The target was the ribosomal silencing factor RsfS from Acidimicrobiia.

Target sequence: MASVRQASPVSSGVHALQPSPTDTGAEVPPLVQAAVDGAAEMSAERIVALDVGDVLAITDWFIIASAPNARRVRRIAELMEAHVKAAGGPGPLRTEGLDEAHWVLLDFGEFVAHIFHEPSREYYDLERLWSDVPRREFG

Starting antibody Fv, numbered sequentially along each chain: VH: QVQLQESGPGLVKPSQTLSLTCSFSGFSLDTSFGGVGWIRQPSGKGLEWLAHIYSRDKKFYNPSLKSRLTISKDTSKNQVSLKITSVTAADTAVYFCAHSNVFEPEKYYWGQGTLVTVSS VL: DIQMTQSTSSLSASVGDRVTITCRASQSIGKRLNWYQQKPGKAVKLLIYYADNLASGVPSRFSGSGSGTDYTLTISSLQQEDFATYFCQQLRSLPYTFGQGTKLEIK

In silico complex, binder last:
């Protein structure tokens, strides 16, 4: 098992939506922050933003989060979309995986959100493939 | 199932424009993060990446060849095309198209390749 | 551009040998490296992705290792069908450059 669990939460609840001072990446763009805020509102677990733009060329950030069941995974996706829209951003260009809700992908263009059912997050271990990029943790 | 097939002219005279087409199935450039790229291999030599095009019409070229390369797509036909202008014998190679998905890097797919010979 | 160097262009070995092929990047590539096999007249086949993950359908005698700038492909017990040319490719930044290739010849 190569993944690192939450090391140092910055708050005892939904209070700390901002990155901790020990994060390794640049501050996230406003629309990425809006999506993070949406996930946090629905108590998404281990919200991480990865600065992937130097590698991928066609998107700049991944958001990775998880939840214990499919219903909450779908609700997180809904709240992320709603918060991005409220901040003046677009709806997703593409959405995948909503029916089964094991791995939901929301493609907002400038960033992509990955919302996992928790066992699927561990199984796919997407973060391992991106361990070399700057990251921000939000709880 | 992802499949890619190259087609091209076989023989091209020096100074002409080489046109190549990659026809694919099993994915769509409208919804794919990987896109389609072109690689060539001169006889008995290594592989040289040429160009890549993504779903949002973002295009990237090998800087050493950029002035001679044009990549384009036709999403309604599931095709990607590459043009190389002012060809010389150095452009004689097998040309491959390829597709990868960055979320599933084990799914890296190559076409069979098509030989293009530049000869007078 | 990130230059990929395979220092050995040709290598001879016998069936059953352990073979190691190396690839060096001009700067760190964060394990974003693939290994490919190409037999004469055949399509390119992915063997290893992300430096050390075995691609589906590839025999377990193939393995990859490395980090930073130095990467290796190992064939633990060479078979007749492993006669081919082996290429590395970096996928850290465009252009996604290749090594020059290592041709493996069976004695």
């Amino acid at each position: 098992m190569a993944s690192v669990r939450q090391a140092s939460p910055v708050s005892s609840g939904v209070h700390a939506l901002q990155p901790s001072p020990t994060d390794t990446g640049a501050e996230v763009p406003p629309l990425v922050q809006a999506a993070v805020d949406g996930a946090a509102e629905m108590s998404a677990e281990r919200i991480v933003a990865l600065d992937v733009g130097d590698v991928l060329a066609i998107t700049d950030w991944f958001i990775i989060a998880s939840a214990p069941n499919a219903r909450r995974v779908r609700r997180i996706a809904e709240l992320m979309e709603a918060h991005v829209k409220a901040a003046g951003g677009p709806g997703p260009l593409r959405t995948e995986g909503l029916d089964e809700a094991h791995w939901v992908l929301l493609d907002f263009g400038e960033f992509v959100a990955h919302i996992f059912h928790e066992p699927s997050r561990e199984y796919y271990d997407l973060e391992r493939l991106w361990s070399d990029v700057p990251r921000r943790e939000f709880g | 199932q992802v499949q890619l097939q190259e087609s091209g002219p076989g023989l091209v005279k020096p100074s002409q424009t080489l046109s190549l087409t990659c026809s694919f199935s099993g994915f769509s450039l409208d919804t794919s993060f990987g896109g389609v790229g072109w690689i060539r291999q001169p006889s008995g030599k290594g592989l040289e990446w040429l160009a890549h095009i993504y779903s949002r019409d973002k295009k990237f070229y090998n800087p050493s060849l950029k002035s001679r390369l044009t990549i384009s797509k036709d999403t309604s036909k599931n095709q990607v095309s590459l043009k190389i202008t002012s060809v010389t014998a150095a452009d004689t190679a097998v040309y491959f198209c390829a597709h990868s998905n960055v979320f599933e890097p084990e799914k890296y797919y190559w076409g069979q390749g098509t030989l293009v010979t530049v000869s007078s | 551009d990130i230059q990929m160097t395979q220092s050995t262009s040709s290598l001879s070995a016998s069936v059953g040998d352990r073979v190691t092929i190396t690839c060096r990047a001009s700067q760190s590539i964060g394990k974003r490296l693939n290994w490919y096999q190409q037999k004469p007249g055949k399509a390119v086949k992915l063997l290893i992705y992300y430096a050390d993950n075995l691609a589906s359908g590839v025999p377990s005698r193939f393995s990859g290792s490395g980090s930073g700038t130095d990467y290796t492909l190992t064939i633990s017990s060479l078979q007749q069908e492993d006669f081919a040319t082996y290429f590395c490719q970096q996928l850290r930044s465009l252009p996604y450059t290749f090594g020059q290739g290592t041709k493996l010849e069976i004695k």

All structures and binding effects described here were predicted by computation rather than measured.

Round 1 tested heavy-chain p.Phe33Tyr in CDR-H1, where the phenylalanine rested against target Ile58, Thr59, Leu105, Asp107 and Val112. Predicted affinity fell. The tyrosine lost Thr59 and Val112, suggesting that its added hydroxyl fitted poorly in this largely nonpolar patch.

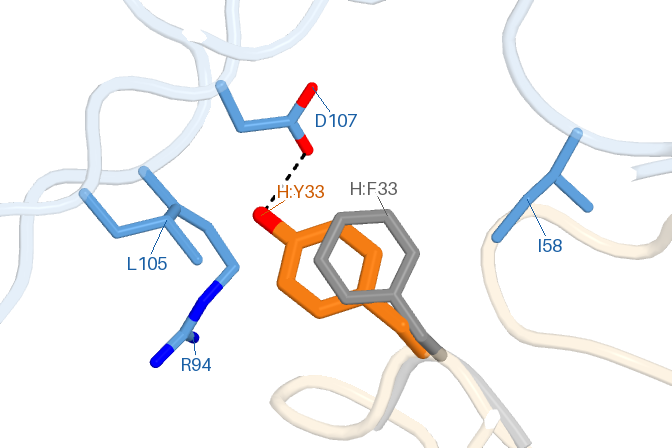
Heavy-chain p.Phe33Tyr near target Ile58, Leu105 and Asp107, with the old side chain gray, the new one orange and target residues blue. Only one of the repeated predictions is pictured each time, with dashes for its possible hydrogen bonds; the description keeps to bonds found in a majority of the models.

Round 2 combined heavy-chain p.Tyr54Met with light-chain p.Arg92Met and p.Tyr96Trp. Tyr54 had contacted target Ile58, while Arg92 lay against target Val55 and Tyr96 just grazed it. Predicted affinity decreased sharply. No reliable binding arrangement emerged, so the loss could not be traced to any one change.

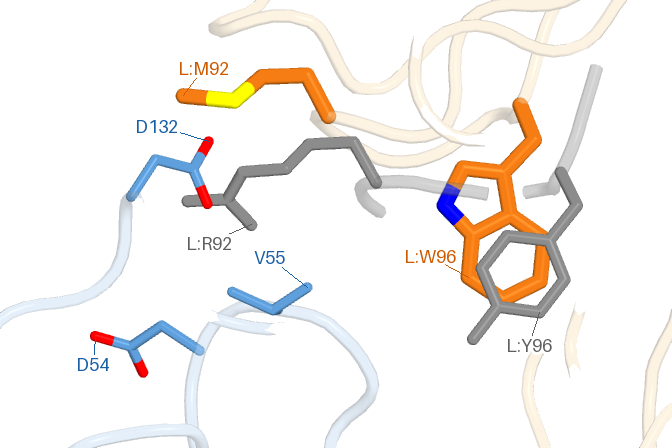
Light-chain p.Arg92Met and p.Tyr96Trp near target Asp54, Val55 and Asp132.

Round 3 paired heavy-chain p.Phe33His, at the patch around target Ile58, with light-chain p.Asn53Glu, where the asparagine had brushed target Arg128. The pair was predicted to diminish binding greatly. The complex was too uncertain to show whether the more polar ring or the new charge was responsible.

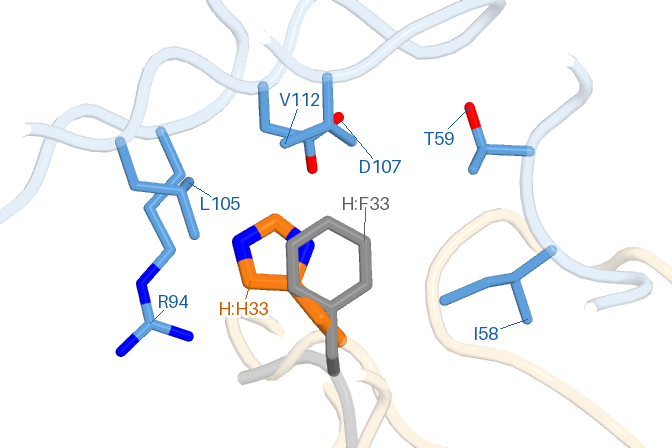
Heavy-chain p.Phe33His among target Ile58, Thr59, Leu105 and Val112.

Round 4 joined heavy-chain p.Phe33Tyr and p.Phe103Gln with light-chain p.Tyr50Lys. Phe103, in CDR-H3, had nestled among target Phe62, Trp103, Leu105 and His114, and Tyr50 had hydrogen-bonded to the backbone of target Arg128 and Leu129. Predicted affinity fell steeply, and the antibody could not be placed reliably. Losing two aromatic contact residues may have compounded the cost of Tyr33.

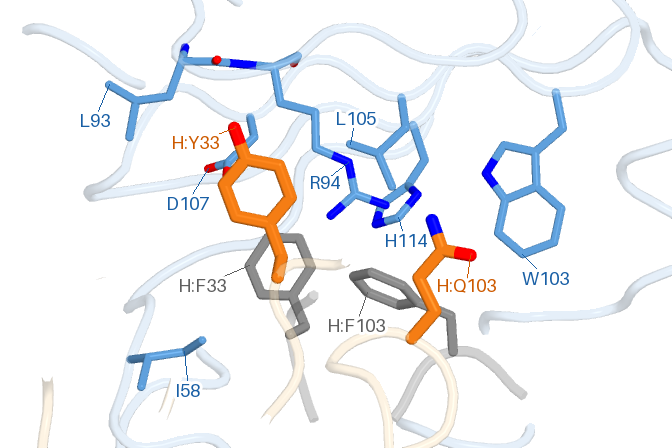
Heavy-chain p.Phe33Tyr and p.Phe103Gln overlaid on the parent's pose, near target Ile58, Trp103 and His114.

Round 5 introduced heavy-chain p.Thr31Asp where the threonine touched target Arg94. Predicted affinity was essentially unchanged, and the starting design remained the parent. The aspartate kept the contact but formed no salt bridge, despite the opposite charges.

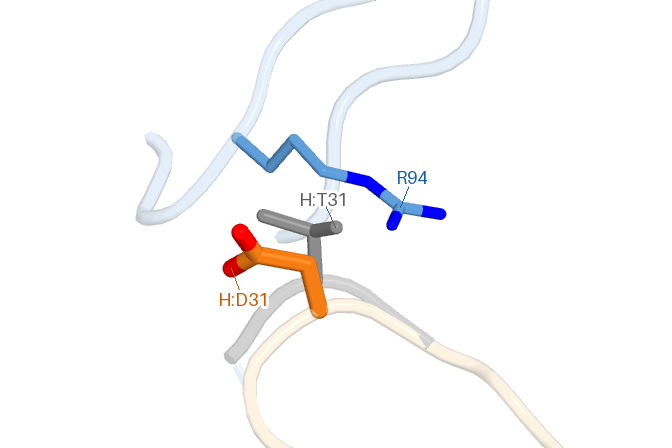
Heavy-chain p.Thr31Asp beside target Arg94.

Round 6 tested heavy-chain p.Glu104Leu in CDR-H3, replacing a glutamate with no lasting target contact. Predicted affinity rose, and the variant became the parent. The leucine settled against target Trp103 and Tyr124, whose aromatic surfaces probably suited a hydrocarbon better than a carboxylate, which is costly to remove from water.

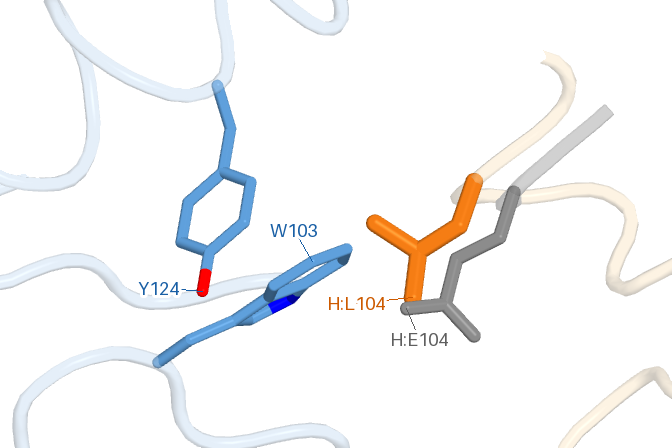
Heavy-chain p.Glu104Leu beside target Trp103 and Tyr124.

Round 7 combined heavy-chain p.Phe60Tyr and p.Val102Ile with light-chain p.Arg92Asp. Phe60 had touched target Ala57 and Ile58, Val102 target Leu56 and Trp130, and Arg92 target Val55. Predicted affinity decreased greatly, with no dependable complex to inspect. All three positions met the same target loop, which may not have accommodated extra bulk alongside a charge reversal.

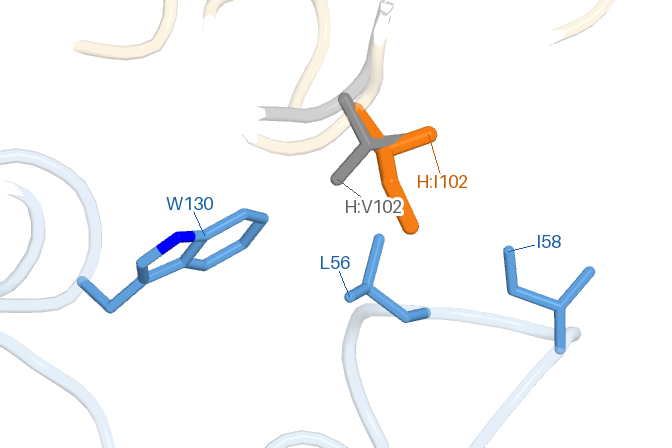
Heavy-chain p.Val102Ile near target Leu56, Ile58 and Trp130.

Round 8 made heavy-chain p.Gly34Val and light-chain p.Lys31Ile, at positions that had not consistently touched the target. The pair was predicted to boost binding and was carried forward. Ile31 met target Asp132, Val34 still lacked a regular contact, and light-chain Tyr50 lost hydrogen bonds to target Ser131 and Asp132. These contacts did not readily explain the gain.

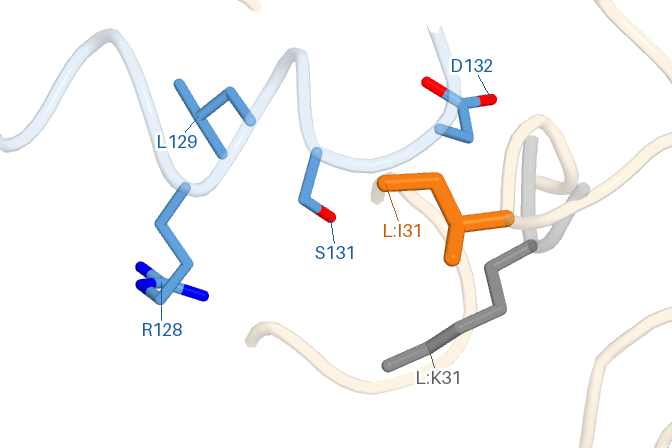
Light-chain p.Lys31Ile near target Leu129, Ser131 and Asp132.

Round 9 brought together heavy-chain p.Asp30Thr, p.Phe33Gly and p.Ser100Asp. Asp30 had made a backbone hydrogen bond to target Arg94, Phe33 had covered target Ile58, Thr59 and Val112, and Ser100 had no regular target partner. Predicted affinity held about level, so the parent stayed. Thr30 kept the bond, and Gly33 only grazed Ile58. Heavy-chain Val102 traded target Trp130 for Ile58 and heavy-chain Phe103 reached Val112, so CDR-H3 may have compensated for the missing ring.

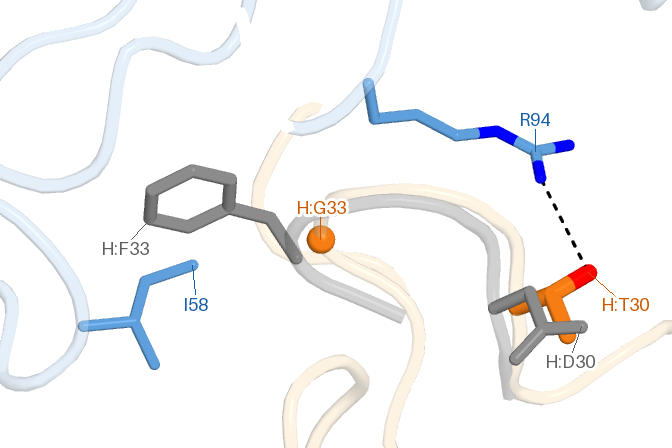
Heavy-chain p.Phe33Gly and p.Asp30Thr near target Ile58 and Arg94, with the parent overlaid on the new pose.

Round 10 combined heavy-chain p.Phe33Val, again at the Ile58 patch, with light-chain p.Arg32Tyr and p.Arg92Tyr. Arg32 had touched target Val55 and Trp130, hydrogen-bonded to the Leu129 backbone and formed a salt bridge with Asp132. Arg92 had engaged target Val55 and the Asp54 backbone. Predicted affinity fell sharply. No trustworthy pose resulted, though losing the salt bridge plausibly contributed.

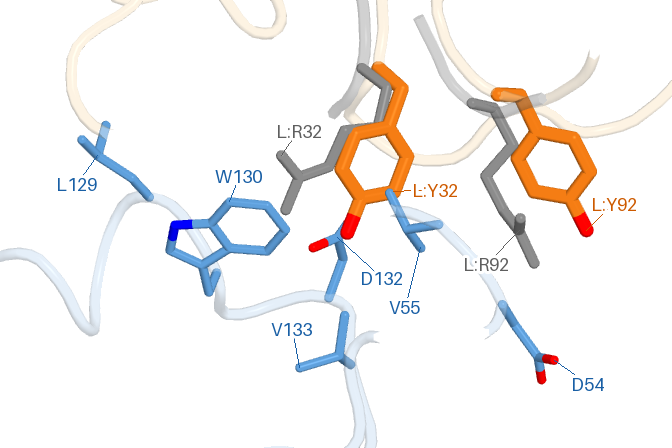
Light-chain p.Arg32Tyr and p.Arg92Tyr overlaid on the parent's pose, near target Asp54, Val55, Trp130 and Asp132.

Round 11 paired heavy-chain p.Phe33Ile with light-chain p.Arg92Tyr, replacing the ring on target Ile58, Thr59 and Val112 and the arginine at target Asp54 and Val55. This was predicted to diminish binding severely. Ile33 touched target Leu105 instead, while Tyr92 kept Val55 without the hydrogen bond to Asp54. These losses apparently outweighed a new salt bridge between light-chain Asp52 and target Arg128.

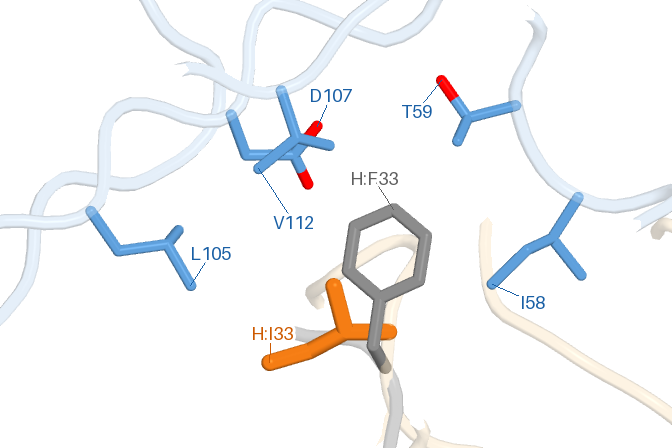
Heavy-chain p.Phe33Ile near target Ile58, Thr59, Leu105 and Val112.

Round 12 tested light-chain p.Ile31Lys, restoring lysine where isoleucine had touched target Asp132. Predicted affinity scarcely moved, and the parent kept Ile31. The lysine made no lasting contact, but light-chain Tyr50 regained its bonds to target Ser131 and Asp132. The gain in round 8 therefore probably owed more to heavy-chain Val34, which may have restrained CDR-H1 better than flexible glycine.

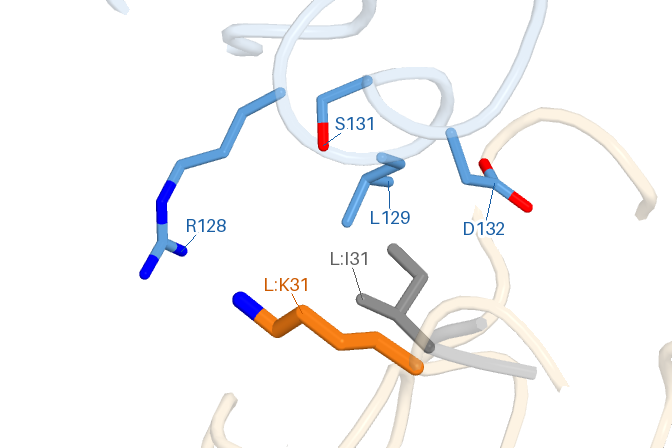
Light-chain p.Ile31Lys near target Leu129, Ser131 and Asp132.

Round 13 introduced heavy-chain p.Ser32Tyr. The serine had hydrogen-bonded to target Asp107 and, through its backbone, to target Glu96. Predicted affinity decreased steeply. The tyrosine lost both bonds and lay against target Arg94, while heavy-chain Leu104 left target Trp103. The ring was probably too large for this polar site.

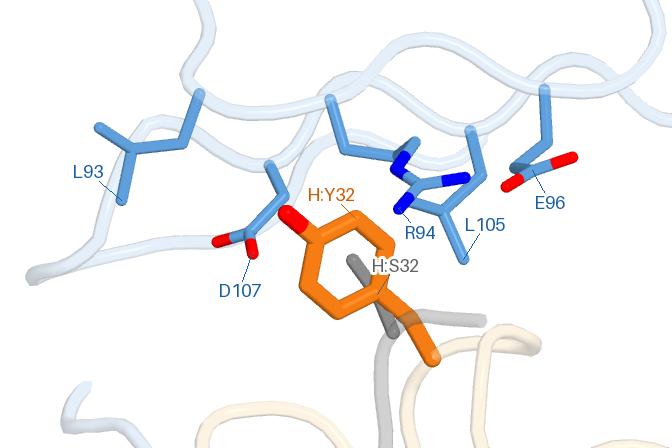
Heavy-chain p.Ser32Tyr among target Arg94, Glu96 and Asp107.

Round 14 tested heavy-chain p.Phe33Ile alone, at the contact with target Ile58, Thr59 and Val112. Predicted affinity fell far below the parent's, so this change could have sufficed for the loss in round 11. Ile33 again reached only target Leu105, which heavy-chain Phe103 no longer touched, and heavy-chain Ser32 lost its bond to target Glu96. A branched side chain seemed to disturb its neighbours in a way that glycine had not.

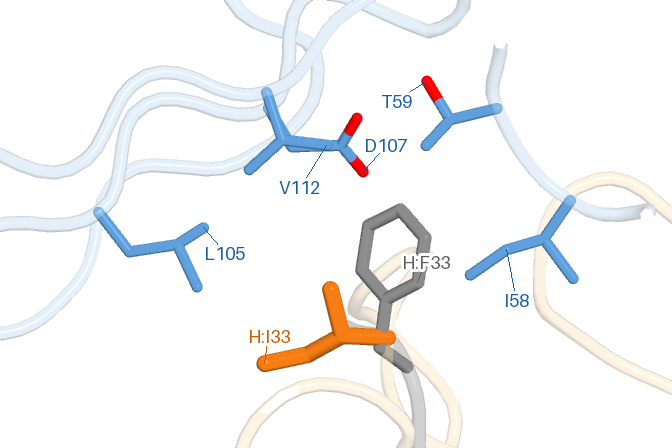
Heavy-chain p.Phe33Ile with target Ile58, Leu105, Asp107 and Val112.

Round 15 combined heavy-chain p.Asp30Ser, p.Phe33Gly and p.Arg56Tyr. Asp30 had bonded through its backbone to target Arg94, Phe33 had covered the Ile58 patch, and Arg56 had touched target Leu93 and formed a salt bridge with target Asp107. Predicted affinity increased, making this the parent. Ser30 and Gly33 made only glancing contacts, while Tyr56 lay against Leu93 and hydrogen-bonded to its backbone. Heavy-chain Lys58 gained a bond to the target Ile58 backbone, and CDR-H3 reached Ile58 and Val112 as in round 9. Together these gains may have outweighed the lost salt bridge, but no single change could be credited.

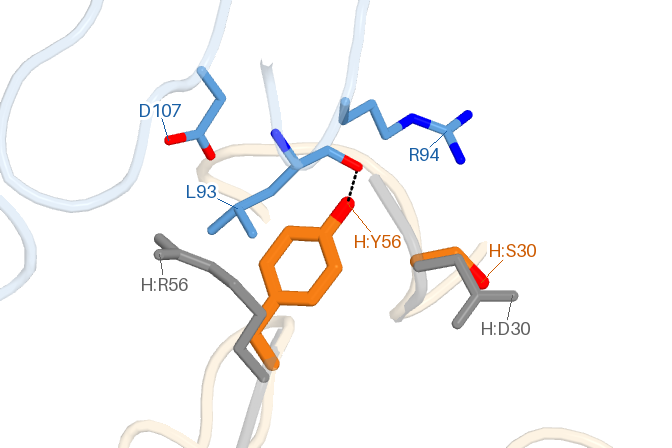
Heavy-chain p.Arg56Tyr and p.Asp30Ser near target Leu93, Arg94 and Asp107, with the parent overlaid on the new pose.

Round 16 paired heavy-chain p.Glu106Leu with light-chain p.Arg32Asn. Glu106 had no persistent target contact, whereas Arg32 had engaged target Leu129, Trp130 and Asp132. The pair was predicted to diminish binding greatly. Leu106 found no steady partner, Asn32 only skimmed Leu129, and the antibody shifted, losing the hydrogen bonds from heavy-chain Tyr56 and Lys58. A short, neutral asparagine probably could not replace arginine's reach and charge.

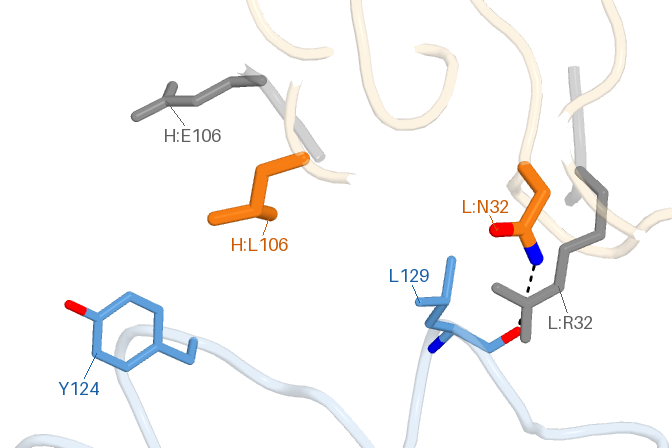
Light-chain p.Arg32Asn and heavy-chain p.Glu106Leu near target Tyr124 and Leu129, with the parent overlaid on the new pose.

Round 17 joined heavy-chain p.Ser30Ile and p.Thr31Leu with light-chain p.Arg32Trp. Ser30 and Thr31 had brushed target Arg94 and Glu96, and Arg32 had supplied the salt bridge to target Asp132. Predicted affinity fell sharply, and the binding geometry was unresolved. Placing hydrophobic side chains beside charged target residues was a possible cause.

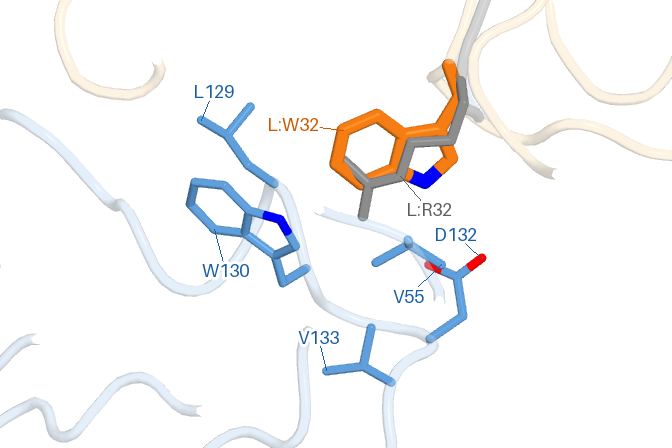
Light-chain p.Arg32Trp near target Leu129, Trp130 and Asp132.

The best design came from round 15, with predicted affinity far above that of the starting antibody. It carried heavy-chain p.Asp30Ser, p.Phe33Gly, p.Gly34Val, p.Arg56Tyr and p.Glu104Leu, plus light-chain p.Lys31Ile.

Its sequence: VH: QVQLQESGPGLVKPSQTLSLTCSFSGFSLSTSGVGVGWIRQPSGKGLEWLAHIYSYDKKFYNPSLKSRLTISKDTSKNQVSLKITSVTAADTAVYFCAHSNVFLPEKYYWGQGTLVTVSS VL: DIQMTQSTSSLSASVGDRVTITCRASQSIGIRLNWYQQKPGKAVKLLIYYADNLASGVPSRFSGSGSGTDYTLTISSLQQEDFATYFCQQLRSLPYTFGQGTKLEIK

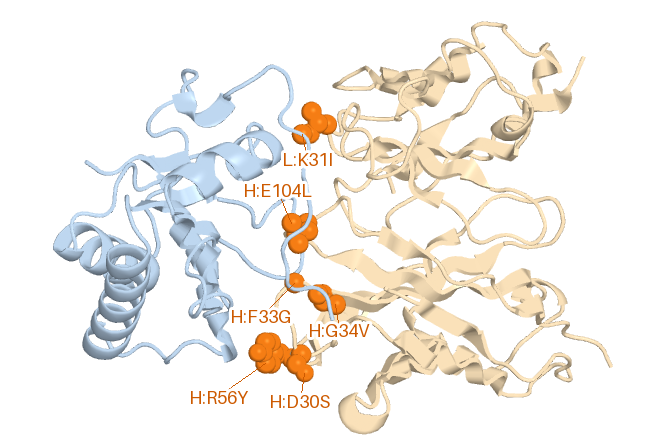
The whole final complex, with the target pale blue, the antibody pale orange and side chains that differ from the start as orange spheres.

Against this target, the predictions favored a hydrophobic heavy-chain CDR-H3: Val102 on target Leu56 and Ile58, aromatic Phe103 among target Phe62, Trp103, Leu105, Val112 and His114, Leu104 on target Trp103, and Pro105 on target Leu129. In CDR-H2, aromatic Tyr54 and Phe60 joined Lys58 around target Ile58, while Tyr56 offered target Leu93 both a ring and a hydrogen bond. CDR-H1 fared best with small, polar Ser32 at target Glu96 and Asp107, followed by Gly33 and Val34, although Gly33 was only tested alongside other changes.

On the light chain, the favored designs kept Tyr50 on target Leu129 and two long, positively charged side chains, Arg32 at target Asp132 and Arg92 at target Asp54 and Val55, though none of these was replaced alone. The predictions argued against bulk at heavy-chain position 32, isoleucine or tyrosine at 33, glutamate at 104 and, less certainly, giving up either light-chain arginine.